The target is the B30.2/SPRY domain of the E3 ubiquitin-protein ligase TRIM15 from pig, and the binder is a 64-residue minibinder.

Target sequence: EMLRAFSENLVHHLETDSGIVTLDPLTASPSLVLSEDRKSVRYTRQKQNLPDSPLRFEGLPVVLGSPGFSSGRHRWQVEVQLGEGGGCTVGVVGEEVRRKGEQGLSAEEGVWAVILSHQQCWASTSPGTDLPLSEIPRRVGVALDYEAGRVALLNAETRAPIFTFAASFSGKVFPFFAVWKKGSCLTLKG

Starting binder, the first parent sequence: MSVLDEMEELASEYPLSDEMRRRVERMKRRFEREVEDGSMSPEEALKRFRDYIKWIKEIFGDDD

Folding the sequences together gives this model.
Amino acid sequence: EMLRAFSENLVHHLETDSGIVTLDPLTASPSLVLSEDRKSVRYTRQKQNLPDSPLRFEGLPVVLGSPGFSSGRHRWQVEVQLGEGGGCTVGVVGEEVRRKGEQGLSAEEGVWAVILSHQQCWASTSPGTDLPLSEIPRRVGVALDYEAGRVALLNAETRAPIFTFAASFSGKVFPFFAVWKKGSCLTLKG
Amino acid sequence: MSVLDEMEELASEYPLSDEMRRRVERMKRRFEREVEDGSMSPEEALKRFRDYIKWIKEIFGDDD
């Protein structure tokens, strides 16, 4: 009885913990280097020679998280470190997102994300929505509610909202990450 | 004025590096094909192209 209650509490805690998401190397752009534990990604100017994958982003400095989701509520957090002139993107993407060739960064392309850089911040609405952030968040939280069709982005340190998308999901969605310029890195937390 | 001409005007408002220019040209051709085959309206293509230019400047832009 006590063991079952403890076990159920532990499972619930793990299900609400952002520690389940890891970076998927089969999706990673050659411009990105993943850590061995698949929890961090950094930009590299020198493109890597990686195995071919139909899932790999080739023209964009993007990597997806795993697992993808088709139901339920999920949360993850990412620590943001930007180099000079650098930026990042954090959010959610639909499975049908274009992996090869040129693509846009918008909800119309199946990308629900915020773009954070030293120059400007915006949400990937169509047209993009400027975000008047006084400083780049050091930690970004993402909350996905699949049934509600919502992706909420927040500053995980202050808990201040950044942006919330209303979306119509029609398939599996994945955590979405991009970083660019030397010195830029994202690290999954929790 | 054609959607291609309008996208060219949008792109000319900003200095583009060689890398950015190549990417912009590929996207213009993609959107032109989608407008021609009816999968995207001209108005939507221009809106998406403007957003694309903003994104490309962030990722691939430098001091040019």

Every structure and every verdict on binding here comes from a structure prediction model; nothing has been measured in a lab.

## M27N + E58I

M27 sits on the binder's helix 2 and packs against the target's E102 and Q103. E58, on helix 3, hydrogen-bonds to the target's S117 and Q120 and packs on W122 and W180, while its backbone also hydrogen-bonds to W180. Is the effect of M27N + E58I on predicted affinity positive, negative, or null?

Negative, and by a wide margin in the prediction, so neither swap is kept. N27 makes only faint contact with E102 and Q103. I58 still packs on S117, W122 and W180, and its backbone bond survives, but its side chain can't hydrogen-bond. The binder's R26 also loses its salt bridge with E102. Lost polar and greasy contacts probably both matter, though this variant can't say which swap costs more.

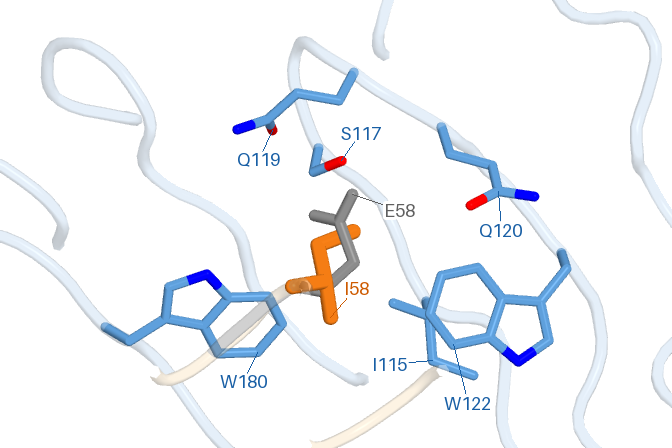
E58I on the binder, shown with the target's S117, Q120, W122 and W180; old side chain gray, new one orange, target residues blue. In every panel, a dashed line is a polar contact in that particular model; the description keeps to bonds found in a majority of the models.

## R30L + I59K

R30, on helix 2, packs on the target's R98 despite the matching charge, hydrogen-bonds to the backbone of E102 and forms a salt bridge with E109. I59, on helix 3, packs on P61 and W180. Would R30L + I59K hurt how this binder sticks to the target?

Yes, it's predicted to hurt badly, and the parent sequence stays put. The model no longer settles on a reliable placement for the binder, so there are no new contacts to read. A plausible reason is that one swap removes a charge that pairs with an acid, while the other puts a charge where a greasy side chain sat. Their shares can't be separated.

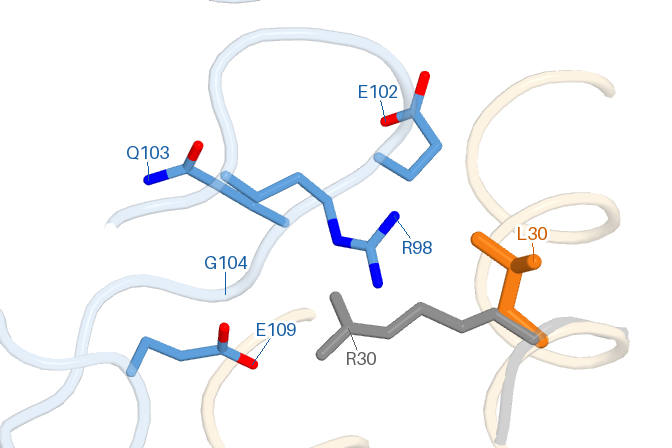
R30L, with the variant laid onto the earlier design's pose, near the target's R98, E102 and E109.

## Y52L

Y52 sits mid-helix 3, where it hydrogen-bonds to the target's E102 and packs on Q103. Sort Y52L into one of three bins: stronger binder, weaker binder, or no change.

Weaker binder, by a large predicted margin, so Y52 remains. L52 just grazes Q103 and has no way to hydrogen-bond to E102. The binder's arginines regroup around that glutamate too: R23 loses its salt bridge there and R33 gains one. Leucine lacks both the ring and the hydroxyl of tyrosine, and this variant alone doesn't reveal which is missed.

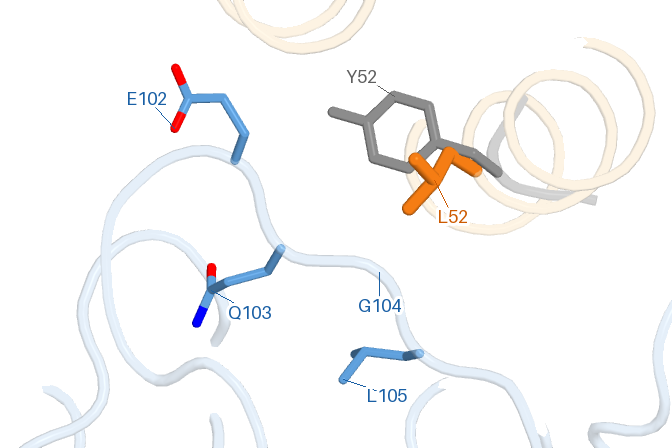
Y52L beside the target's E102 and Q103.

## K47R

K47, on helix 3, packs on the target's P127. The target's acidic E108 is nearby. Does K47R weaken or strengthen predicted binding to the target?

Neither; the prediction holds steady, and K47 stays in the parent sequence. R47 trades the proline contact for a salt bridge with E108. Both side chains are long and positively charged, so the likely reading is that one modest contact has replaced another.

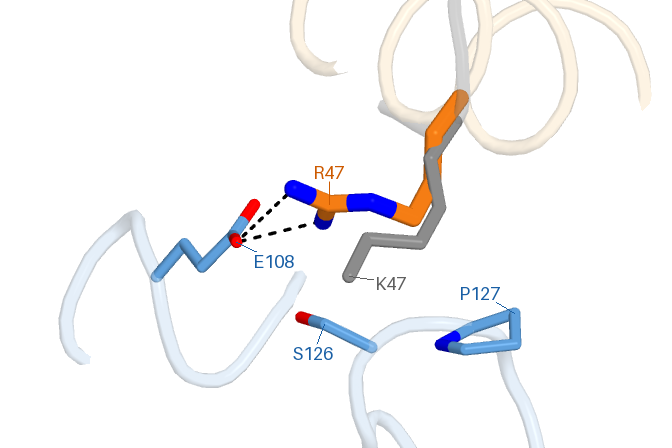
K47R near the target's E108 and P127.

## I59M

I59 returns, this time with a greasy replacement. It packs on the target's P61 and W180 from near the end of helix 3. Does the I59M variant hold on to the target more tightly?

Seemingly not; its predicted grip stays similar, and the swap isn't carried forward. M59 packs on the same two residues, P61 and W180. Elsewhere, the binder's R48 shifts its packing from E108 to the neighboring E109. Methionine is also nonpolar and of similar bulk, which probably explains why so little changes.

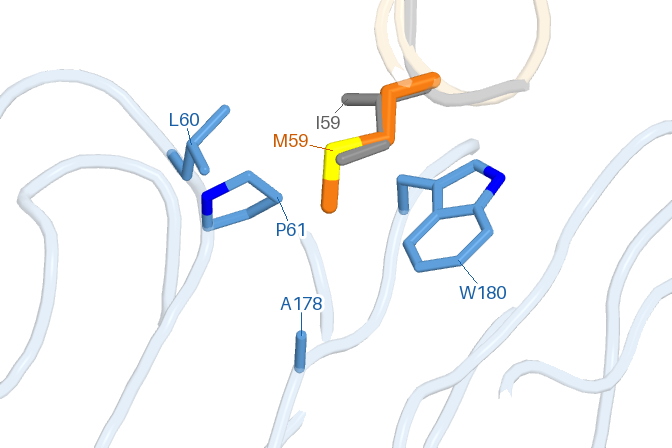
I59M against the target's P61 and W180.

## R30Y

Here R30 changes on its own. In the parent sequence it still packs on the target's R98, bonds to the backbone of E102 and pairs with E109. Is the effect of R30Y on predicted affinity positive, negative, or null?

Negative, a plain loss in the prediction, so the arginine stays. Y30 finds no lasting contact with the target. R26 loses its salt bridge with E102, and R23 loses its hydrogen bond to the backbone of G59, while the binder's F60 newly packs on E102. Tyrosine carries no positive charge, so it can't replace the salt bridge with E109, which is a likely part of the cost.

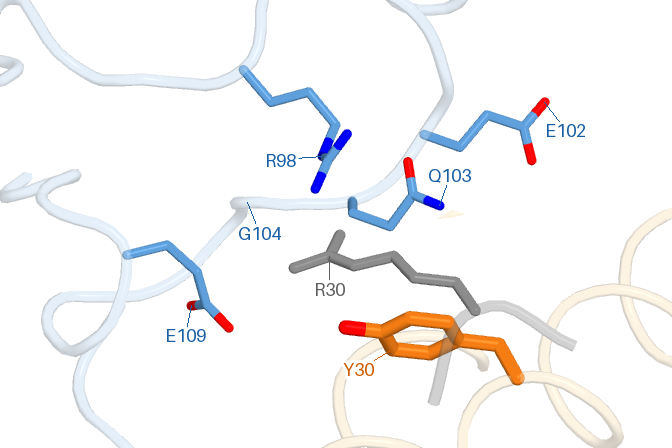
R30Y near the target's R98, E102 and E109.

## R30V + R48L

This variant removes two arginines at once. R30 has the contacts just described; R48, on helix 3, packs on the target's E108 and forms a salt bridge with it. Would R30V + R48L hurt how this binder sticks to the target?

Yes, it's predicted to hurt, plainly though not drastically, and both arginines are kept. V30 has no steady partner, and L48 only brushes S106, E108, E109 and S126. A new salt bridge between the binder's D63 and the target's K181 doesn't make up for it. Small greasy side chains can't pair with glutamates, which fits the loss, but the two swaps can't be scored separately.

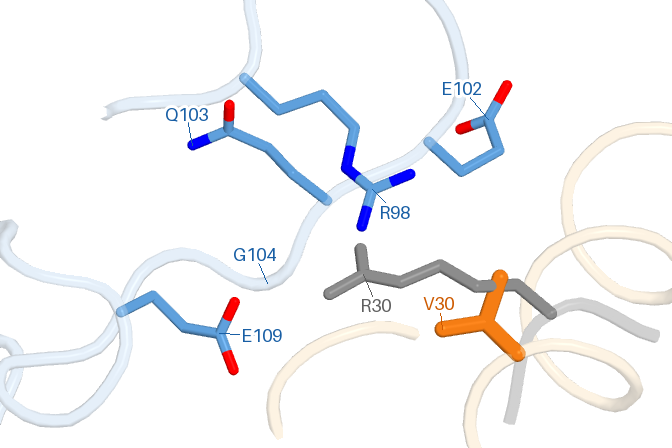
R30V near the target's R98, E102 and E109.

## K54R

K54, on helix 3, packs on the target's W122 and forms a salt bridge with D130. Sort K54R into one of three bins: stronger binder, weaker binder, or no change.

Stronger binder, the model predicts, so R54 joins the parent sequence. R54 keeps both of the lysine's contacts and adds a hydrogen bond to Q120. Next to it, the binder's W55 leaves W122, packs on F176 and hydrogen-bonds to T89. Arginine keeps the positive charge and offers more hydrogen-bonding capacity, a likely source of the gain.

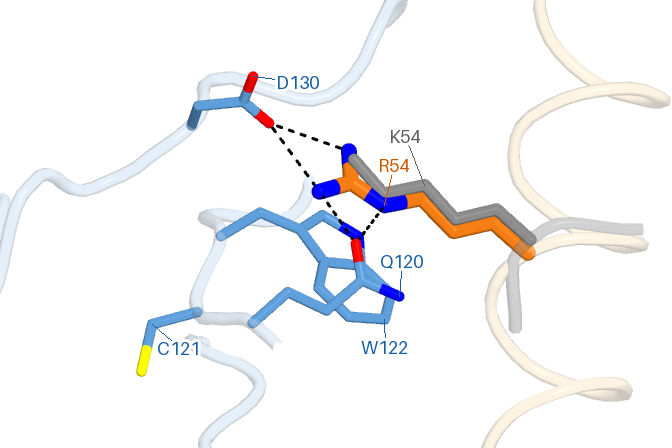
K54R with the target's Q120, W122 and D130.

## W55L + K57R

With R54 in place, W55 packs on the target's L60, L105 and F176 and hydrogen-bonds to T89. K57, also on helix 3, has no steady contact with the target. Does W55L + K57R weaken or strengthen predicted binding to the target?

It strengthens it, according to the model, and both swaps enter the parent sequence. The contacts don't explain why. L55 packs on just G104 and L105, R57 touches nothing steadily, and the binder's R23 stops packing on G59. On paper that is a smaller interface. Since the swaps came together, neither can claim the gain.

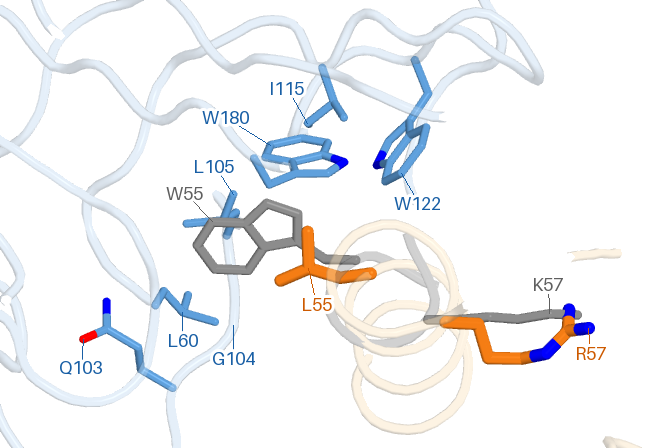
W55L and K57R, with the target's L60, G104, L105 and W122.

## E9A + G61S

E9 sits on helix 1, without a steady target contact. G61 lies in the loop after helix 3, where its backbone hydrogen-bonds to the target's K181. Does the E9A + G61S variant hold on to the target more tightly?

Seemingly not; its predicted grip stays similar, and the parent sequence is unchanged. A9 is as uninvolved as E9 was, and S61 keeps the bond to K181. That bond comes from the backbone, so it is no surprise that it can survive a new side chain.

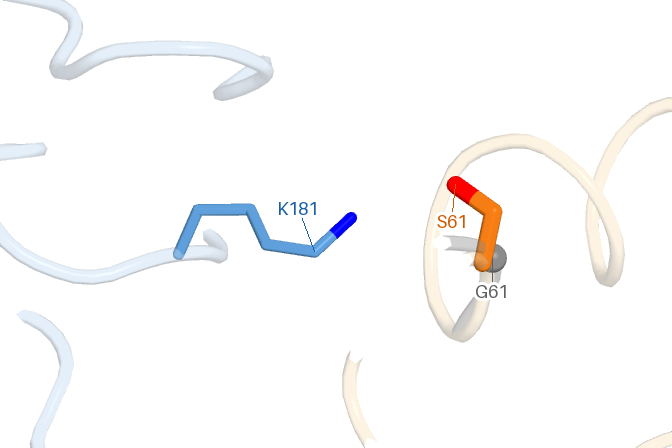
G61S beside the target's K181.

## R54D + E58F

The newly added R54 hydrogen-bonds to the target's Q120, packs on W122 and pairs with D130. E58, one helical turn along, bonds to S117 and Q120, packs on W122 and W180, and has its backbone bond to W180. Is the effect of R54D + E58F on predicted affinity positive, negative, or null?

Negative, and the predicted loss is large, so neither swap is kept. D54 has no steady contact, and F58 retains only the packing on W122. A negative charge at 54 would be expected to repel D130, and phenylalanine can't form the glutamate's side-chain hydrogen bonds. Either could drive the loss.

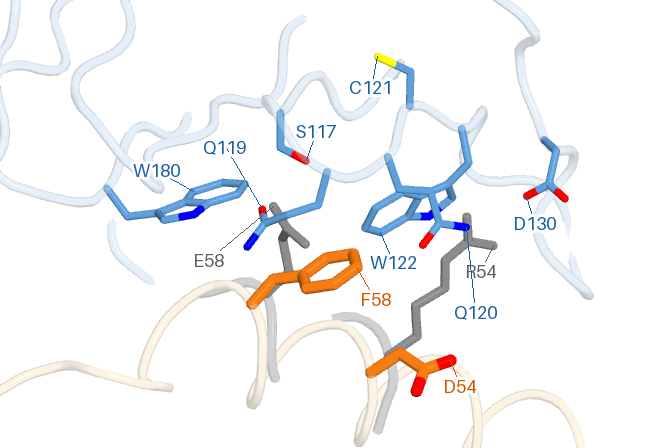
R54D and E58F, with the target's S117, Q120, W122, D130 and W180.

## E44Q

E44, early in helix 3, sits close to the target's E108, negative beside negative. Would E44Q hurt how this binder sticks to the target?

No, likely no real effect is predicted, and E44 stays. Q44 makes no steady contact of its own, though the binder's F60 newly packs on the target's L60. Removing the like charge might be expected to help, but the model shows no benefit; perhaps the repulsion was weak to begin with.

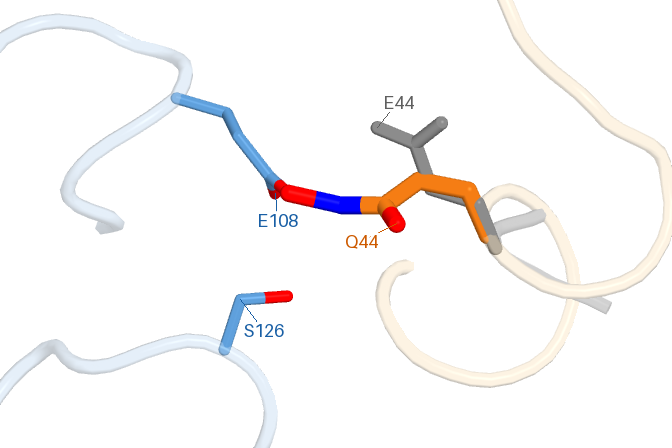
E44Q near the target's E108 and S126.

## Y52F

Position 52 comes up again, now with a swap that keeps the ring and drops only the hydroxyl. Y52 hydrogen-bonds to the target's E102 and packs on Q103. Sort Y52F into one of three bins: stronger binder, weaker binder, or no change.

No change, by prediction, and the tyrosine is retained. F52 gives up the hydrogen bond but packs on both E102 and Q103. Set beside the large predicted loss with Y52L, this suggests that the aromatic ring matters more here than the hydroxyl.

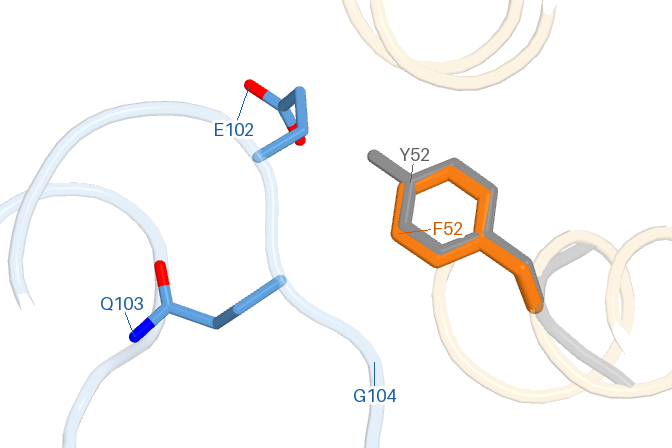
Y52F against the target's E102 and Q103.

## E34D

E34, on helix 2, makes only slight contact with the target's R98. Does E34D weaken or strengthen predicted binding to the target?

Neither; it's expected to be steady, and E34 stays. D34 has the same charge on a shorter side chain and no longer reaches R98 in any lasting way. The original contact was so slight that there was probably little to lose.

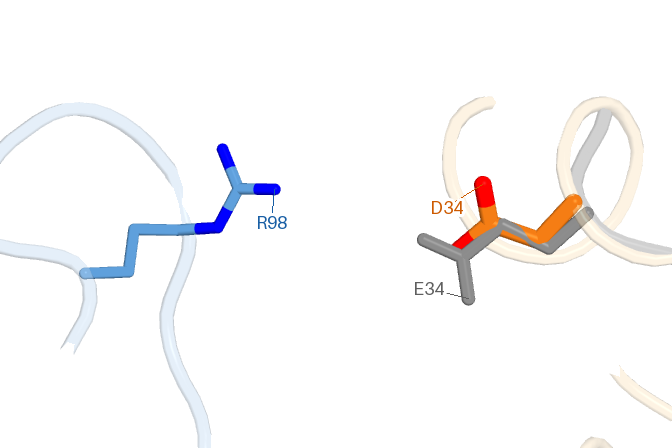
E34D near the target's R98.

## D64E

D64 is the binder's last residue, in the loop at its tail, with no steady target contact. Does the D64E variant hold on to the target more tightly?

Seemingly not; its grip is predicted to stay similar, and the swap is not adopted. E64 has no steady contact either. The charge is the same and the position lies off the interface, so a flat result makes sense.

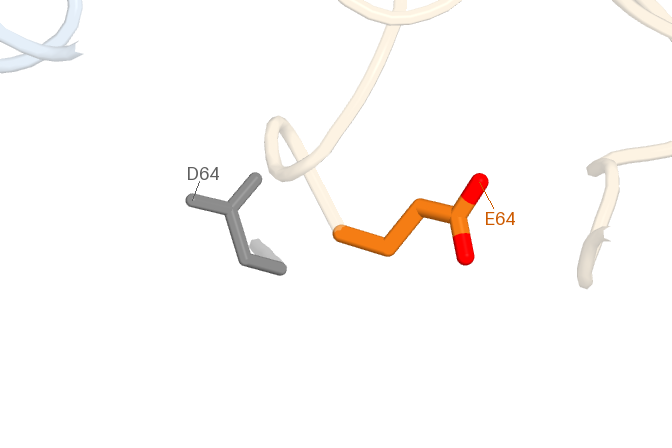
D64E, with the old binder laid onto the new pose; no target residue is close enough to be drawn.

## What this target wants from a binder

The best design is the starting binder with K54R, W55L and K57R, predicted to bind far more strongly than the start, with an interface the model is confident in.

Final binder: MSVLDEMEELASEYPLSDEMRRRVERMKRRFEREVEDGSMSPEEALKRFRDYIRLIREIFGDDD

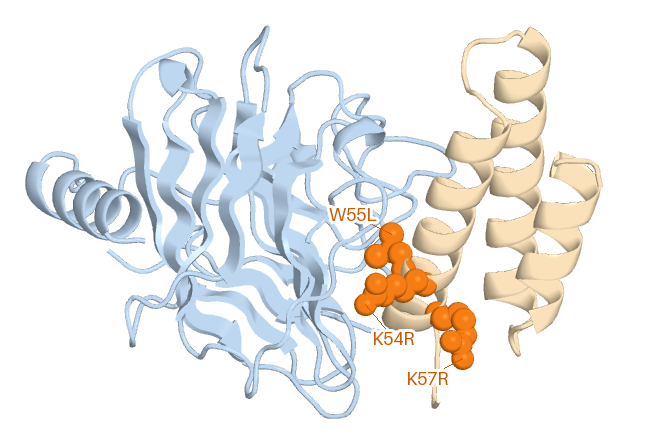
The whole final complex, target pale blue and binder pale orange, with the side chains that differ from the start as orange spheres.

The predictions favor a binder that brings positive charge to the target's acidic residues. R30 is the clearest case: leucine, tyrosine and valine all come out worse there, and tyrosine does so alone. R48 pairs with the E108/E109 pair, but its only replacement came alongside a change at R30, so its own worth is unsettled. R23 and R26 both form salt bridges with E102 and were never varied. At 54, a long positive side chain suits W122, Q120 and D130, with arginine favored over lysine; aspartate fared badly, though in company with E58F.

Position 52 wants an aromatic ring over E102 and Q103, and leucine is a poor stand-in. Position 59 wants a greasy side chain against P61 and W180: isoleucine and methionine look equivalent, while lysine appeared only in a failing pair. E58 is best left as a glutamate able to hydrogen-bond with S117 and Q120, since both variants that replaced it lost heavily, each with a second swap. M27 carries a similar caution.

Leucine at 55 is compatible with the best prediction, but its share of that gain is unknown. Positions 9, 34, 44, 47, 61 and 64 tolerated the mild swaps tried, so they offer freedom more than affinity. Above all, the predictions advise against trading the charged, hydrogen-bonding residues at the center of this interface for greasy ones.